# Side-chain swaps in a minibinder against SixA

The target is the phosphohistidine phosphatase SixA from Enterobacterales.

Target sequence: MQVFIMRHGEAALEAASDSIRPLTTRGHDESVCMASWLQTQSCKIEKVLVSPYLRAQQTLAAVREGLALPENVEVMPELTPGGDPAMVGCYLEALAKTGVGSVLVISHLPLVGYLVSELCPEEAPPMFATSAIAGVSFDISTERGVFDWQVGPAQVLAKV

Starting binder sequence: MSEEERRFIEFMIRMLQDAKNTATDIKFWLRDKGETETAEAVKKLVDILQEEIKFLKEKLAKQ

Predicted structure:
Amino acid sequence: MQVFIMRHGEAALEAASDSIRPLTTRGHDESVCMASWLQTQSCKIEKVLVSPYLRAQQTLAAVREGLALPENVEVMPELTPGGDPAMVGCYLEALAKTGVGSVLVISHLPLVGYLVSELCPEEAPPMFATSAIAGVSFDISTERGVFDWQVGPAQVLAKV
Amino acid sequence: MSEEERRFIEFMIRMLQDAKNTATDIKFWLRDKGETETAEAVKKLVDILQEEIKFLKEKLAKQ
Repeated sequence: MQVFIMRHGEAALEAASDSIRPLTTRGHDESVCMASWLQTQSCKIEKVLVSPYLRAQQTLAAVREGLALPENVEVMPELTPGGDPAMVGCYLEALAKTGVGSVLVISHLPLVGYLVSELCPEEAPPMFATSAIAGVSFDISTERGVFDWQVGPAQVLAKV
Repeated sequence: MSEEERRFIEFMIRMLQDAKNTATDIKFWLRDKGETETAEAVKKLVDILQEEIKFLKEKLAKQ
């Protein structure tokens, strides 16, 4: 199973609470660019897991502008910043066993880094820029992932 | 400005943007945990990072 782990785009510096911080224009635009880059990789997403936080929801909406995504979308409370990476890892393993071939996960620091380590036991948690995506190949037979790559807006947006 | 200098300023802006975005997440996390004094110290860091990014962007625009 291919797992694409994405940190939400850049969000506002202030809001009434963390869960309702919206994306900035830059955060939206970078997320669209990352989605367009994924499309050039012949990526086919079969399921989306997304945090209930507004900036993650808006990141998903931005990704839909540049990449075809399935209607099979699940909002997971476990994908919030304080979520348990082991529970998310177990859920991804269960999806693999049902025959899901690819999943896009939209979440936050620190969870996105700990999720890479959860799936890939040899890996320390990588840092994520906003809108960055990590590619993981999860092997159902070994219940282990390989951390294949990580790409952020800096690599995709090399225009200046 | 040289091409090397321009490239380095662009790199600094990207790194400072990433630091600002991460520090903002930490600020809200600290507020949620009731660590208000530390959260406000992090807010000052966020504000400084934003000011420095603005300065560097202005430096690029002048060239």

Every structure and binding outcome here is a computer prediction, not a measurement.

## Design 1

The starting binder, our current lead, receives p.Glu10Ala and p.Asn21Leu in helix 1. Its Glu10 has no steady contact, while Asn21 hydrogen-bonds to target Glu10 and Thr130. Under these swaps, predicted affinity moves downward. Leu21 still lies against both partners but cannot hydrogen-bond, which probably matters at so polar a spot.

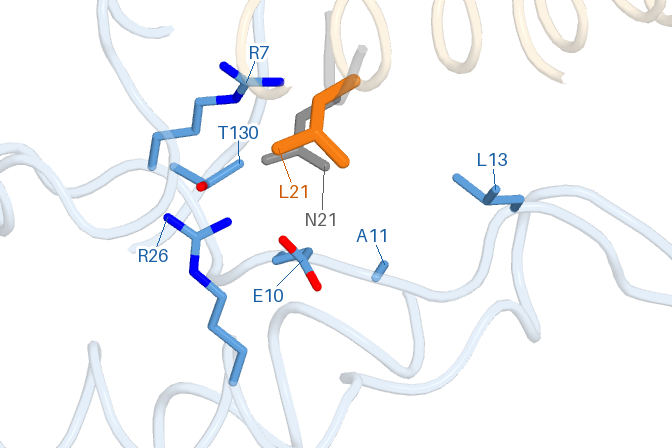
Swap p.Asn21Leu near target Glu10 and Thr130, with the old side chain gray, the new one orange and target residues blue. Only one of the repeated predictions is pictured each time, with dashes for its possible hydrogen bonds; the text follows the consensus of the predictions, so the two can differ.

## Design 2

The same two positions take p.Glu10Gln and p.Asn21Phe, again replacing the hydrogen-bonding asparagine. The pair is likely a setback. Phe21 rests on target Glu10 and Leu13, and binder Gln10 finds no partner. A larger hydrophobe seems no substitute for the amide.

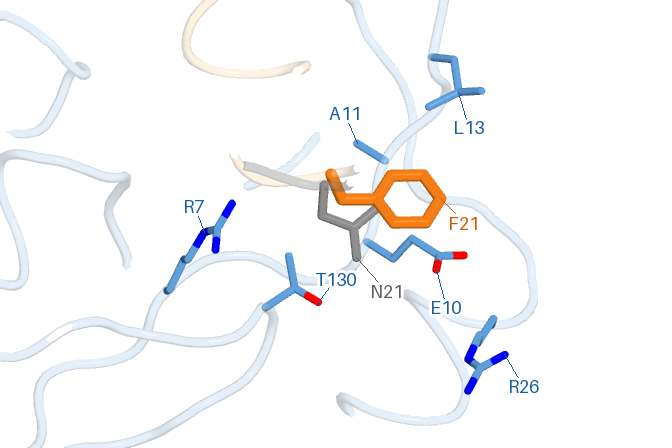
Swap p.Asn21Phe near target Glu10, Leu13 and Thr130.

## Design 3

Here p.Glu10Gln accompanies p.Trp29Phe, in helix 1, where the indole covers target loop residues Pro81 and Gly82. Placed in the current lead, these swaps leave predicted binding about where it was. Phe29 loses that contact, suggesting it is worth little. The apparent harmlessness of binder Gln10 also points to Phe21 as the problem in design 2.

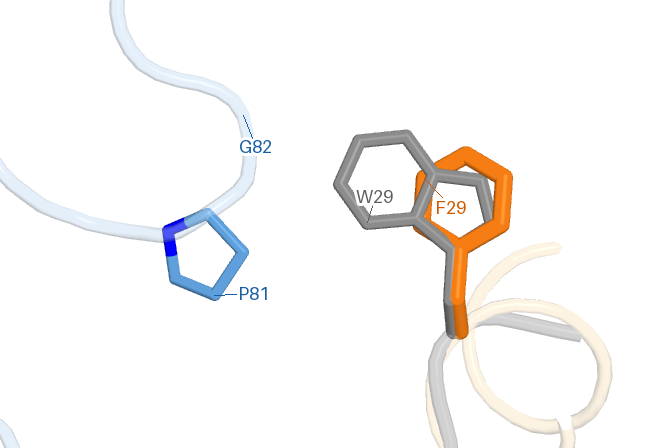
Swap p.Trp29Phe beside target Pro81 and Gly82.

## Design 4

Swaps p.Arg14Met and p.Gln17Ser alter helix 1 residues that lean on target Ala154 and Arg26, respectively. The variant's modelled grip loosens. Met14 keeps Ala154 and adds target Leu157, but Ser17 only grazes target Glu10 and Arg26. Serine may be too short, though either swap could be responsible.

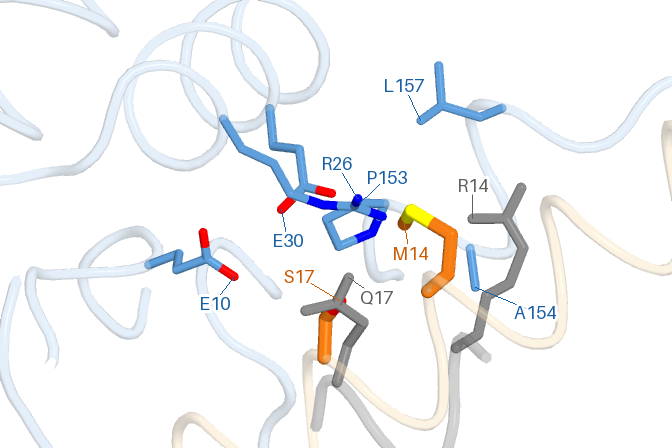
Swaps p.Arg14Met and p.Gln17Ser near target Arg26, Ala154 and Leu157.

## Design 5

Next come p.Asp25Thr and p.Gln50Ala. Binder Asp25, in helix 1, forms salt bridges with target Arg7 and Arg21; Gln50, in helix 2, just brushes target Leu13. With these swaps, the predicted hold loosens sharply. No reliable complex emerges, most plausibly because threonine cannot supply the charge those arginines favor.

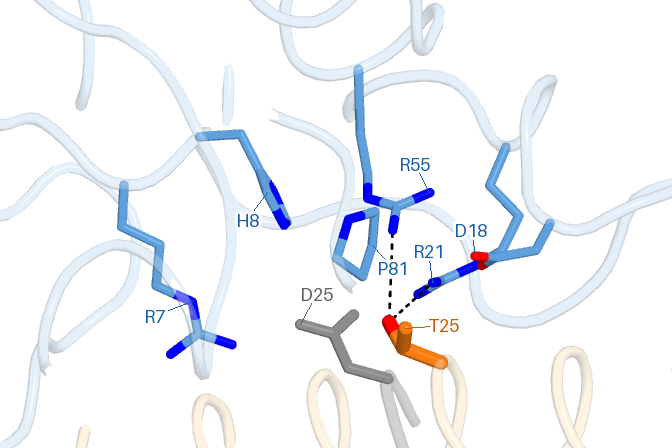
Swap p.Asp25Thr near target Arg7 and Arg21.

## Design 6

Swaps p.Lys27His and p.Phe28Leu change neighbors in helix 1. Lys27 bonds to the target's Leu13 backbone and pairs with its Glu14, while Phe28 spreads across target Leu13, Glu14, Ser17, Asp18 and Arg21. Predicted affinity moves steeply downward, and the binder's placement becomes uncertain. Leucine probably cannot cover the ring's broad footprint, although the lysine is lost too.

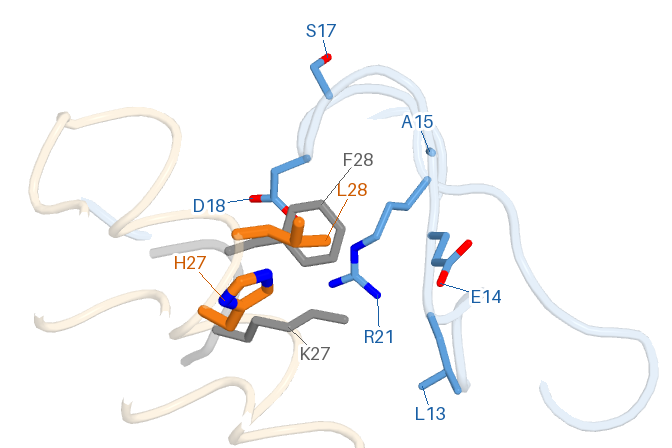
Swaps p.Lys27His and p.Phe28Leu along target Leu13, Glu14, Ser17, Asp18 and Arg21.

## Design 7

Swap p.Asn21Gln lengthens the amide facing target Glu10 and Thr130, and p.Lys27Glu reverses the charge facing target Glu14. Together they are likely a setback. Gln21 trades the original hydrogen bonds for one to the target's Ala11 backbone. Binder Glu27 has no steady partner, and Lys43 replaces Arg31 on target Glu14. Both altered geometry and charge repulsion could contribute.

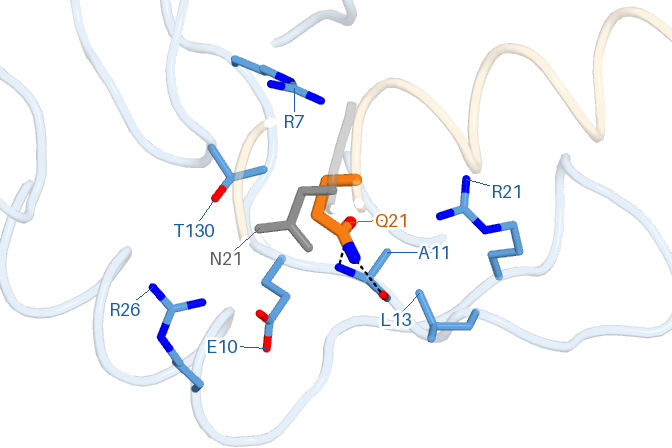
Swap p.Asn21Gln near target Glu10, Ala11 and Thr130.

## Design 8

Two conservative swaps, p.Glu10Asp and p.Lys43Arg, affect the binder's unengaged Glu10 and a helix 2 lysine that skims target Glu14. They leave computed binding essentially where it was. Contacts stay equally sparse, as expected for peripheral positions that keep their charges.

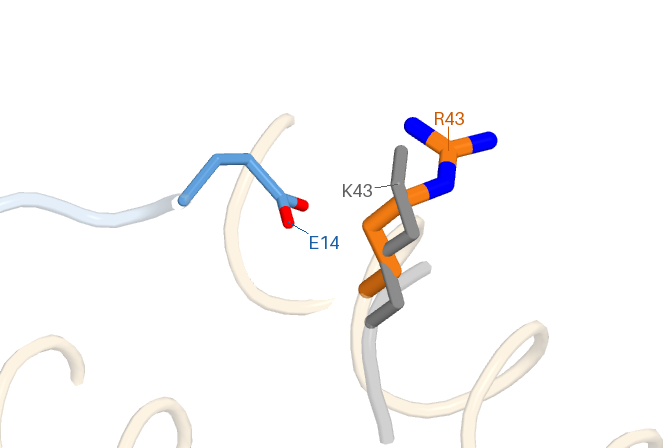
Swap p.Lys43Arg beside target Glu14.

## Design 9

Swap p.Gln17Arg, at the contact with target Arg26, joins p.Lys27His, at the contact with target Leu13 and Glu14. The modelled grip neither tightens nor loosens. Arg17 lies against Arg26 despite their shared charge. His27 disengages, and binder Lys43 again takes over Glu14 from Arg31. Histidine appears tolerable here, casting more suspicion on Leu28 in design 6.

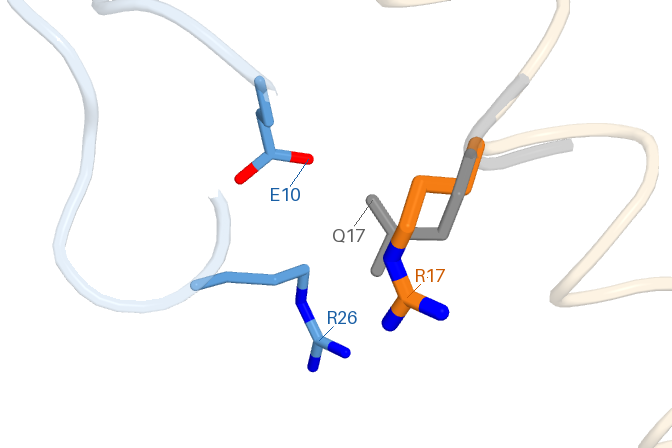
Swap p.Gln17Arg near target Glu10 and Arg26.

## Design 10

Now p.Gln17Arg, facing target Arg26, is paired with p.Asp32Glu, which lengthens a helix 1 acid close to target Asp18. With these swaps, the predicted hold tightens, and both enter the current lead. The contacts do not explain the gain: both new residues sit near like charges, and binder Asp18 loses its packing on target Ala129. Arginines can stack, and glutamate may ease repulsion by turning aside, but neither effect is isolated.

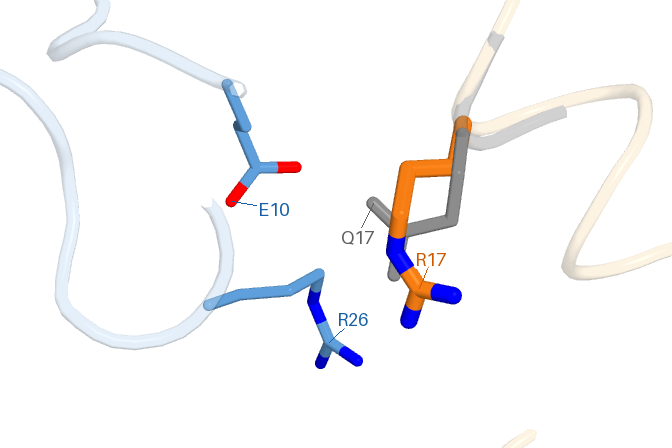
Swap p.Gln17Arg shown with target Glu10 and Arg26.

## Design 11

Swaps p.Thr24Pro and p.Gln50Asn change two residues at target Leu13, the first resting on it from helix 1 and the second barely reaching it. Predicted affinity moves downward. Pro24 keeps the contact, but binder Lys20 and Phe28 lose theirs, Asn50 falls short, and Asn21 loses its hydrogen bond to target Glu10. A mid-helix proline probably distorts the binding face.

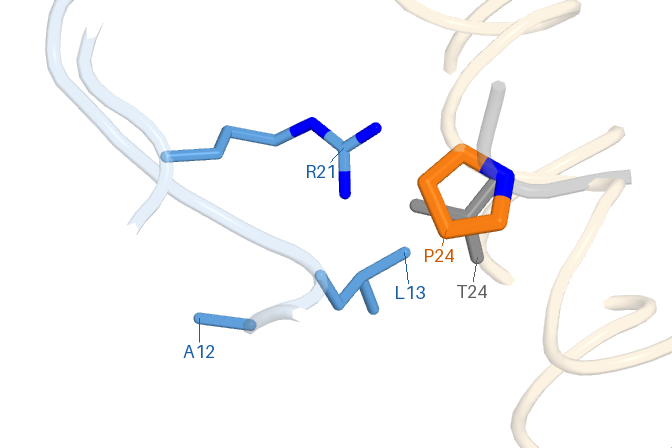
Swap p.Thr24Pro near target Ala12, Leu13 and Arg21.

## Design 12

Swaps p.Asp25Phe and p.Arg31Ile put hydrophobes in place of helix 1 residues that bridge to target Arg7 and Arg21, and to target Glu14, respectively. This is likely a major setback. The binder finds no convincing position, presumably because charged target groups are left without partners.

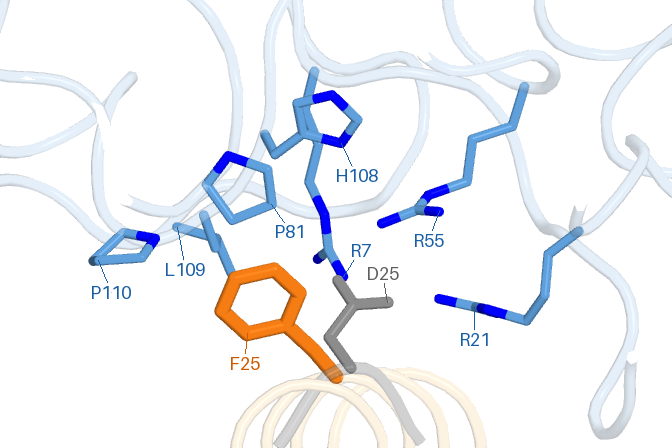
Swap p.Asp25Phe, overlaid on the earlier design's pose, near target Arg7, Arg21 and Arg55.

## Design 13

Swap p.Arg17Met changes the residue against target Arg26, and p.Asp25Asn neutralizes the partner of target Arg7 and Arg21. In the current lead, they shift predicted binding very unfavorably, leaving no dependable pose. Asparagine nearly matches aspartate in shape, so charge looks decisive, though Met17 may share the blame.

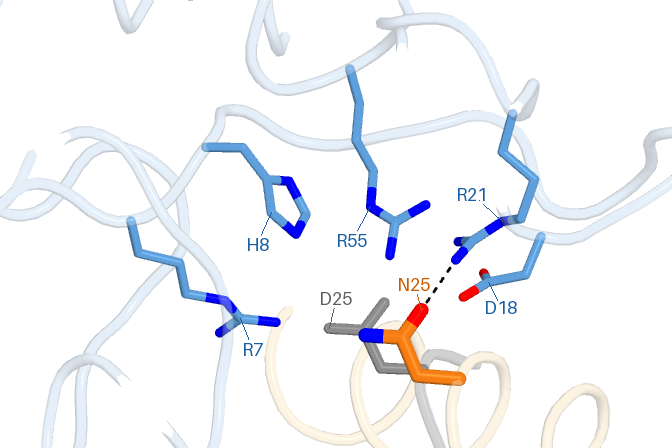
Swap p.Asp25Asn near target Arg7 and Arg21.

## Design 14

Swaps p.Thr24Phe and p.Asp25Trp put aromatics where small residues meet target Leu13 and the Arg7–Arg21 pair. The modelled grip loosens drastically, and docking is uncertain. Crowding may compound the loss of the carboxylate.

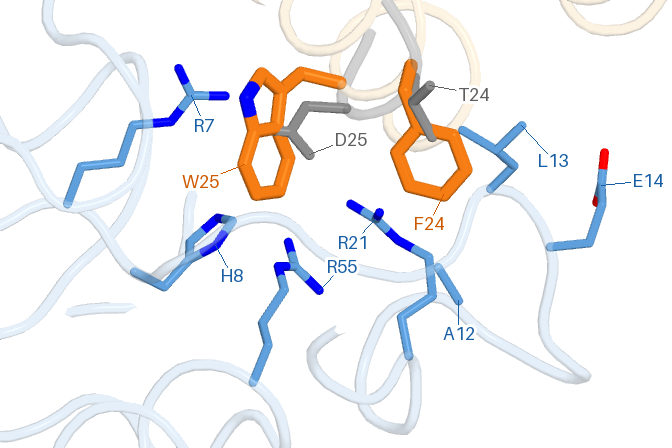
Swaps p.Thr24Phe and p.Asp25Trp, overlaid on the earlier design's pose, near target Arg7, Leu13 and Arg21.

## Design 15

Swap p.Arg14Lys alters the contact with target Ala154, and p.Glu32Lys reverses the charge near target Asp18. The predicted hold loosens greatly. Lys14 still touches Ala154, while Lys32 forms no bridge to Asp18 and only grazes target Tyr53. These modest contact changes do not account for so large a drop.

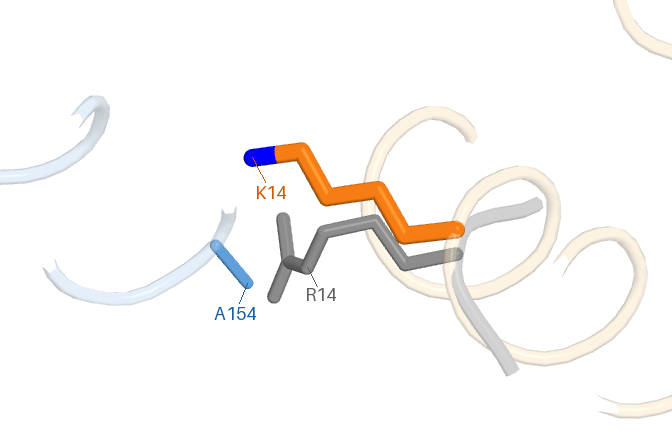
Swap p.Arg14Lys beside target Ala154.

## Design 16

Swaps p.Arg17Asp and p.Glu32Gln remove the like-charge pairings with target Arg26 and Asp18. Under them, predicted affinity moves downward. Binder Asp17 gains a salt bridge to Arg26 but also approaches target Glu10, and Gln32 merely brushes target Tyr53. The new repulsion may offset the bridge, or position 32 may prefer an acid.

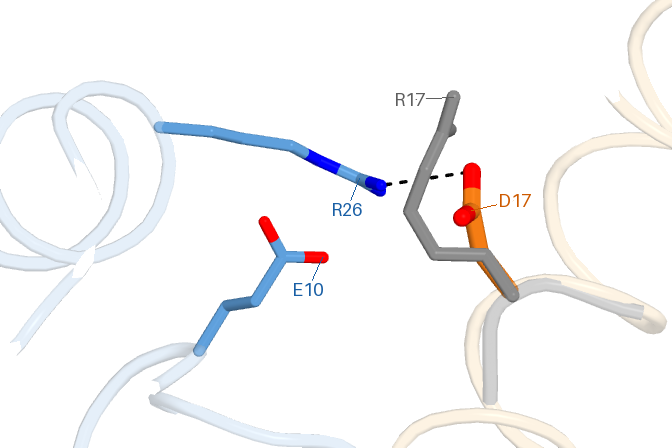
Swap p.Arg17Asp near target Glu10 and Arg26.

## Design 17

Swaps p.Lys20Arg and p.Thr22Asp both fall in helix 1. In the current lead, Lys20 rests on target Leu13 and Thr22 hydrogen-bonds to target Arg7. The pair is likely an improvement and is carried forward. Arg20 keeps Leu13 and bridges to target Glu10, as lysine did in the starting binder. Asp22 forms a salt bridge with Arg7, and binder Gln50 settles onto Leu13. Better charge matching probably explains the gain, though the two contributions cannot be separated.

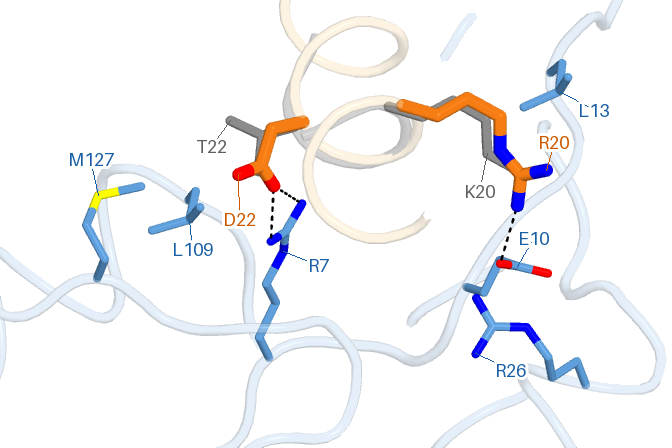
Swaps p.Lys20Arg and p.Thr22Asp near target Arg7, Glu10 and Leu13.

## Design 18

Swap p.Trp29Phe, at the contact with target Pro81, returns with p.Phe55Ala, a helix 2 position with no steady target contact. They leave predicted binding about where it was. Neither new residue engages the target, again suggesting the indole is dispensable.

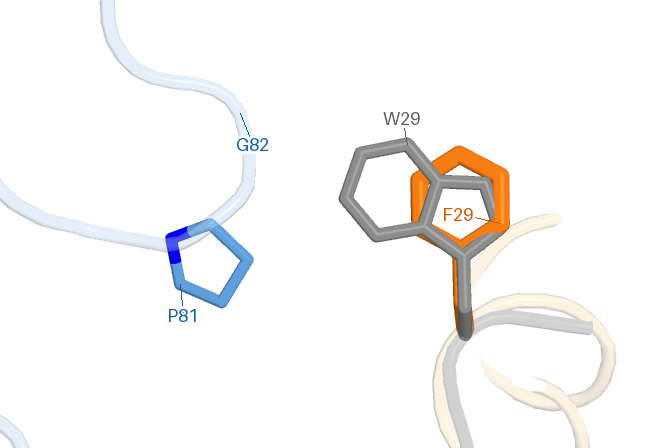
Swap p.Trp29Phe shown with target Pro81 and Gly82.

## Design 19

Swaps p.Asp18Phe and p.Thr24Tyr enlarge helix 1 residues that skim target Ala129 and rest on target Leu13, respectively. The modelled grip loosens severely, with no trustworthy pose. Tyrosine may not fit against the Leu13 loop, consistent with design 14, but binder Phe18 could also be at fault.

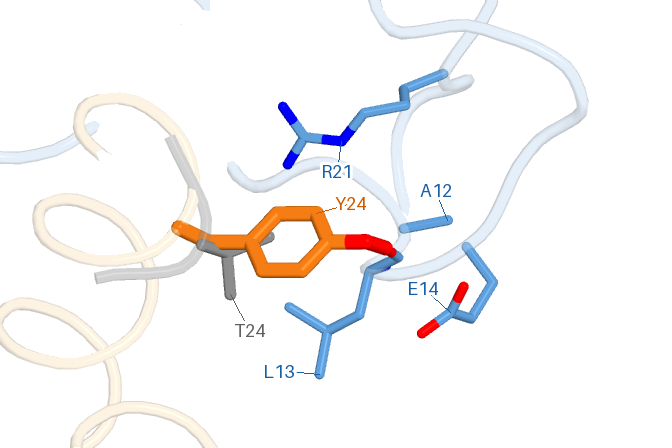
Swap p.Thr24Tyr near target Ala12, Leu13, Glu14 and Arg21.

## What the target wants

The best binder is design 17, carrying p.Gln17Arg, p.Lys20Arg, p.Thr22Asp and p.Asp32Glu. It is predicted to bind far better than the starting sequence, with a confidently modelled interface.

Final binder sequence: MSEEERRFIEFMIRMLRDARNDATDIKFWLREKGETETAEAVKKLVDILQEEIKFLKEKLAKQ

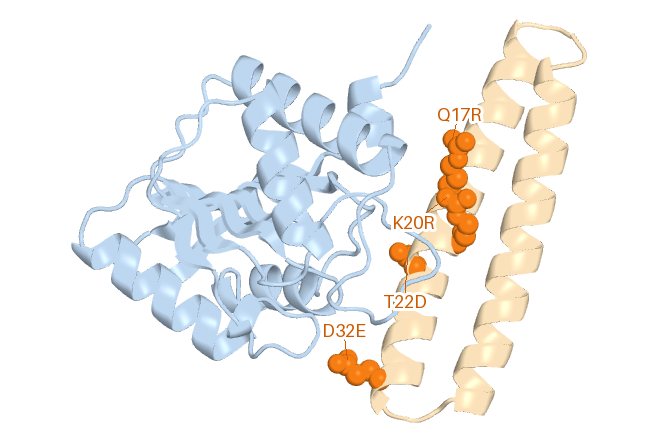
The final complex, with the target pale blue, the binder pale orange and side chains that differ from the start as orange spheres.

The predictions favor an interface carried by binder helix 1, with acids facing the target's arginines. Asp25 bridges to target Arg7 and Arg21, and every design replacing it loses a reliable pose; Asp22 adds another partner for Arg7. Around the target's Glu10–Glu14 loop, they favor basic residues at binder positions 20, 27 and 31, hydrogen-bonding Asn21, compact Thr24 and the broad ring of Phe28. Binder Val46 and Gln50 help cover target Leu13 from helix 2.

They also favor keeping binder Arg14, Arg17 and Glu32, for less evident reasons, while positions 10, 29, 43 and 55 look tolerant of the changes tried. They argue against a neutral residue at binder position 25, hydrophobes at 21, and proline or aromatics at 24. Because swaps always come in pairs, each single-position preference remains an inference.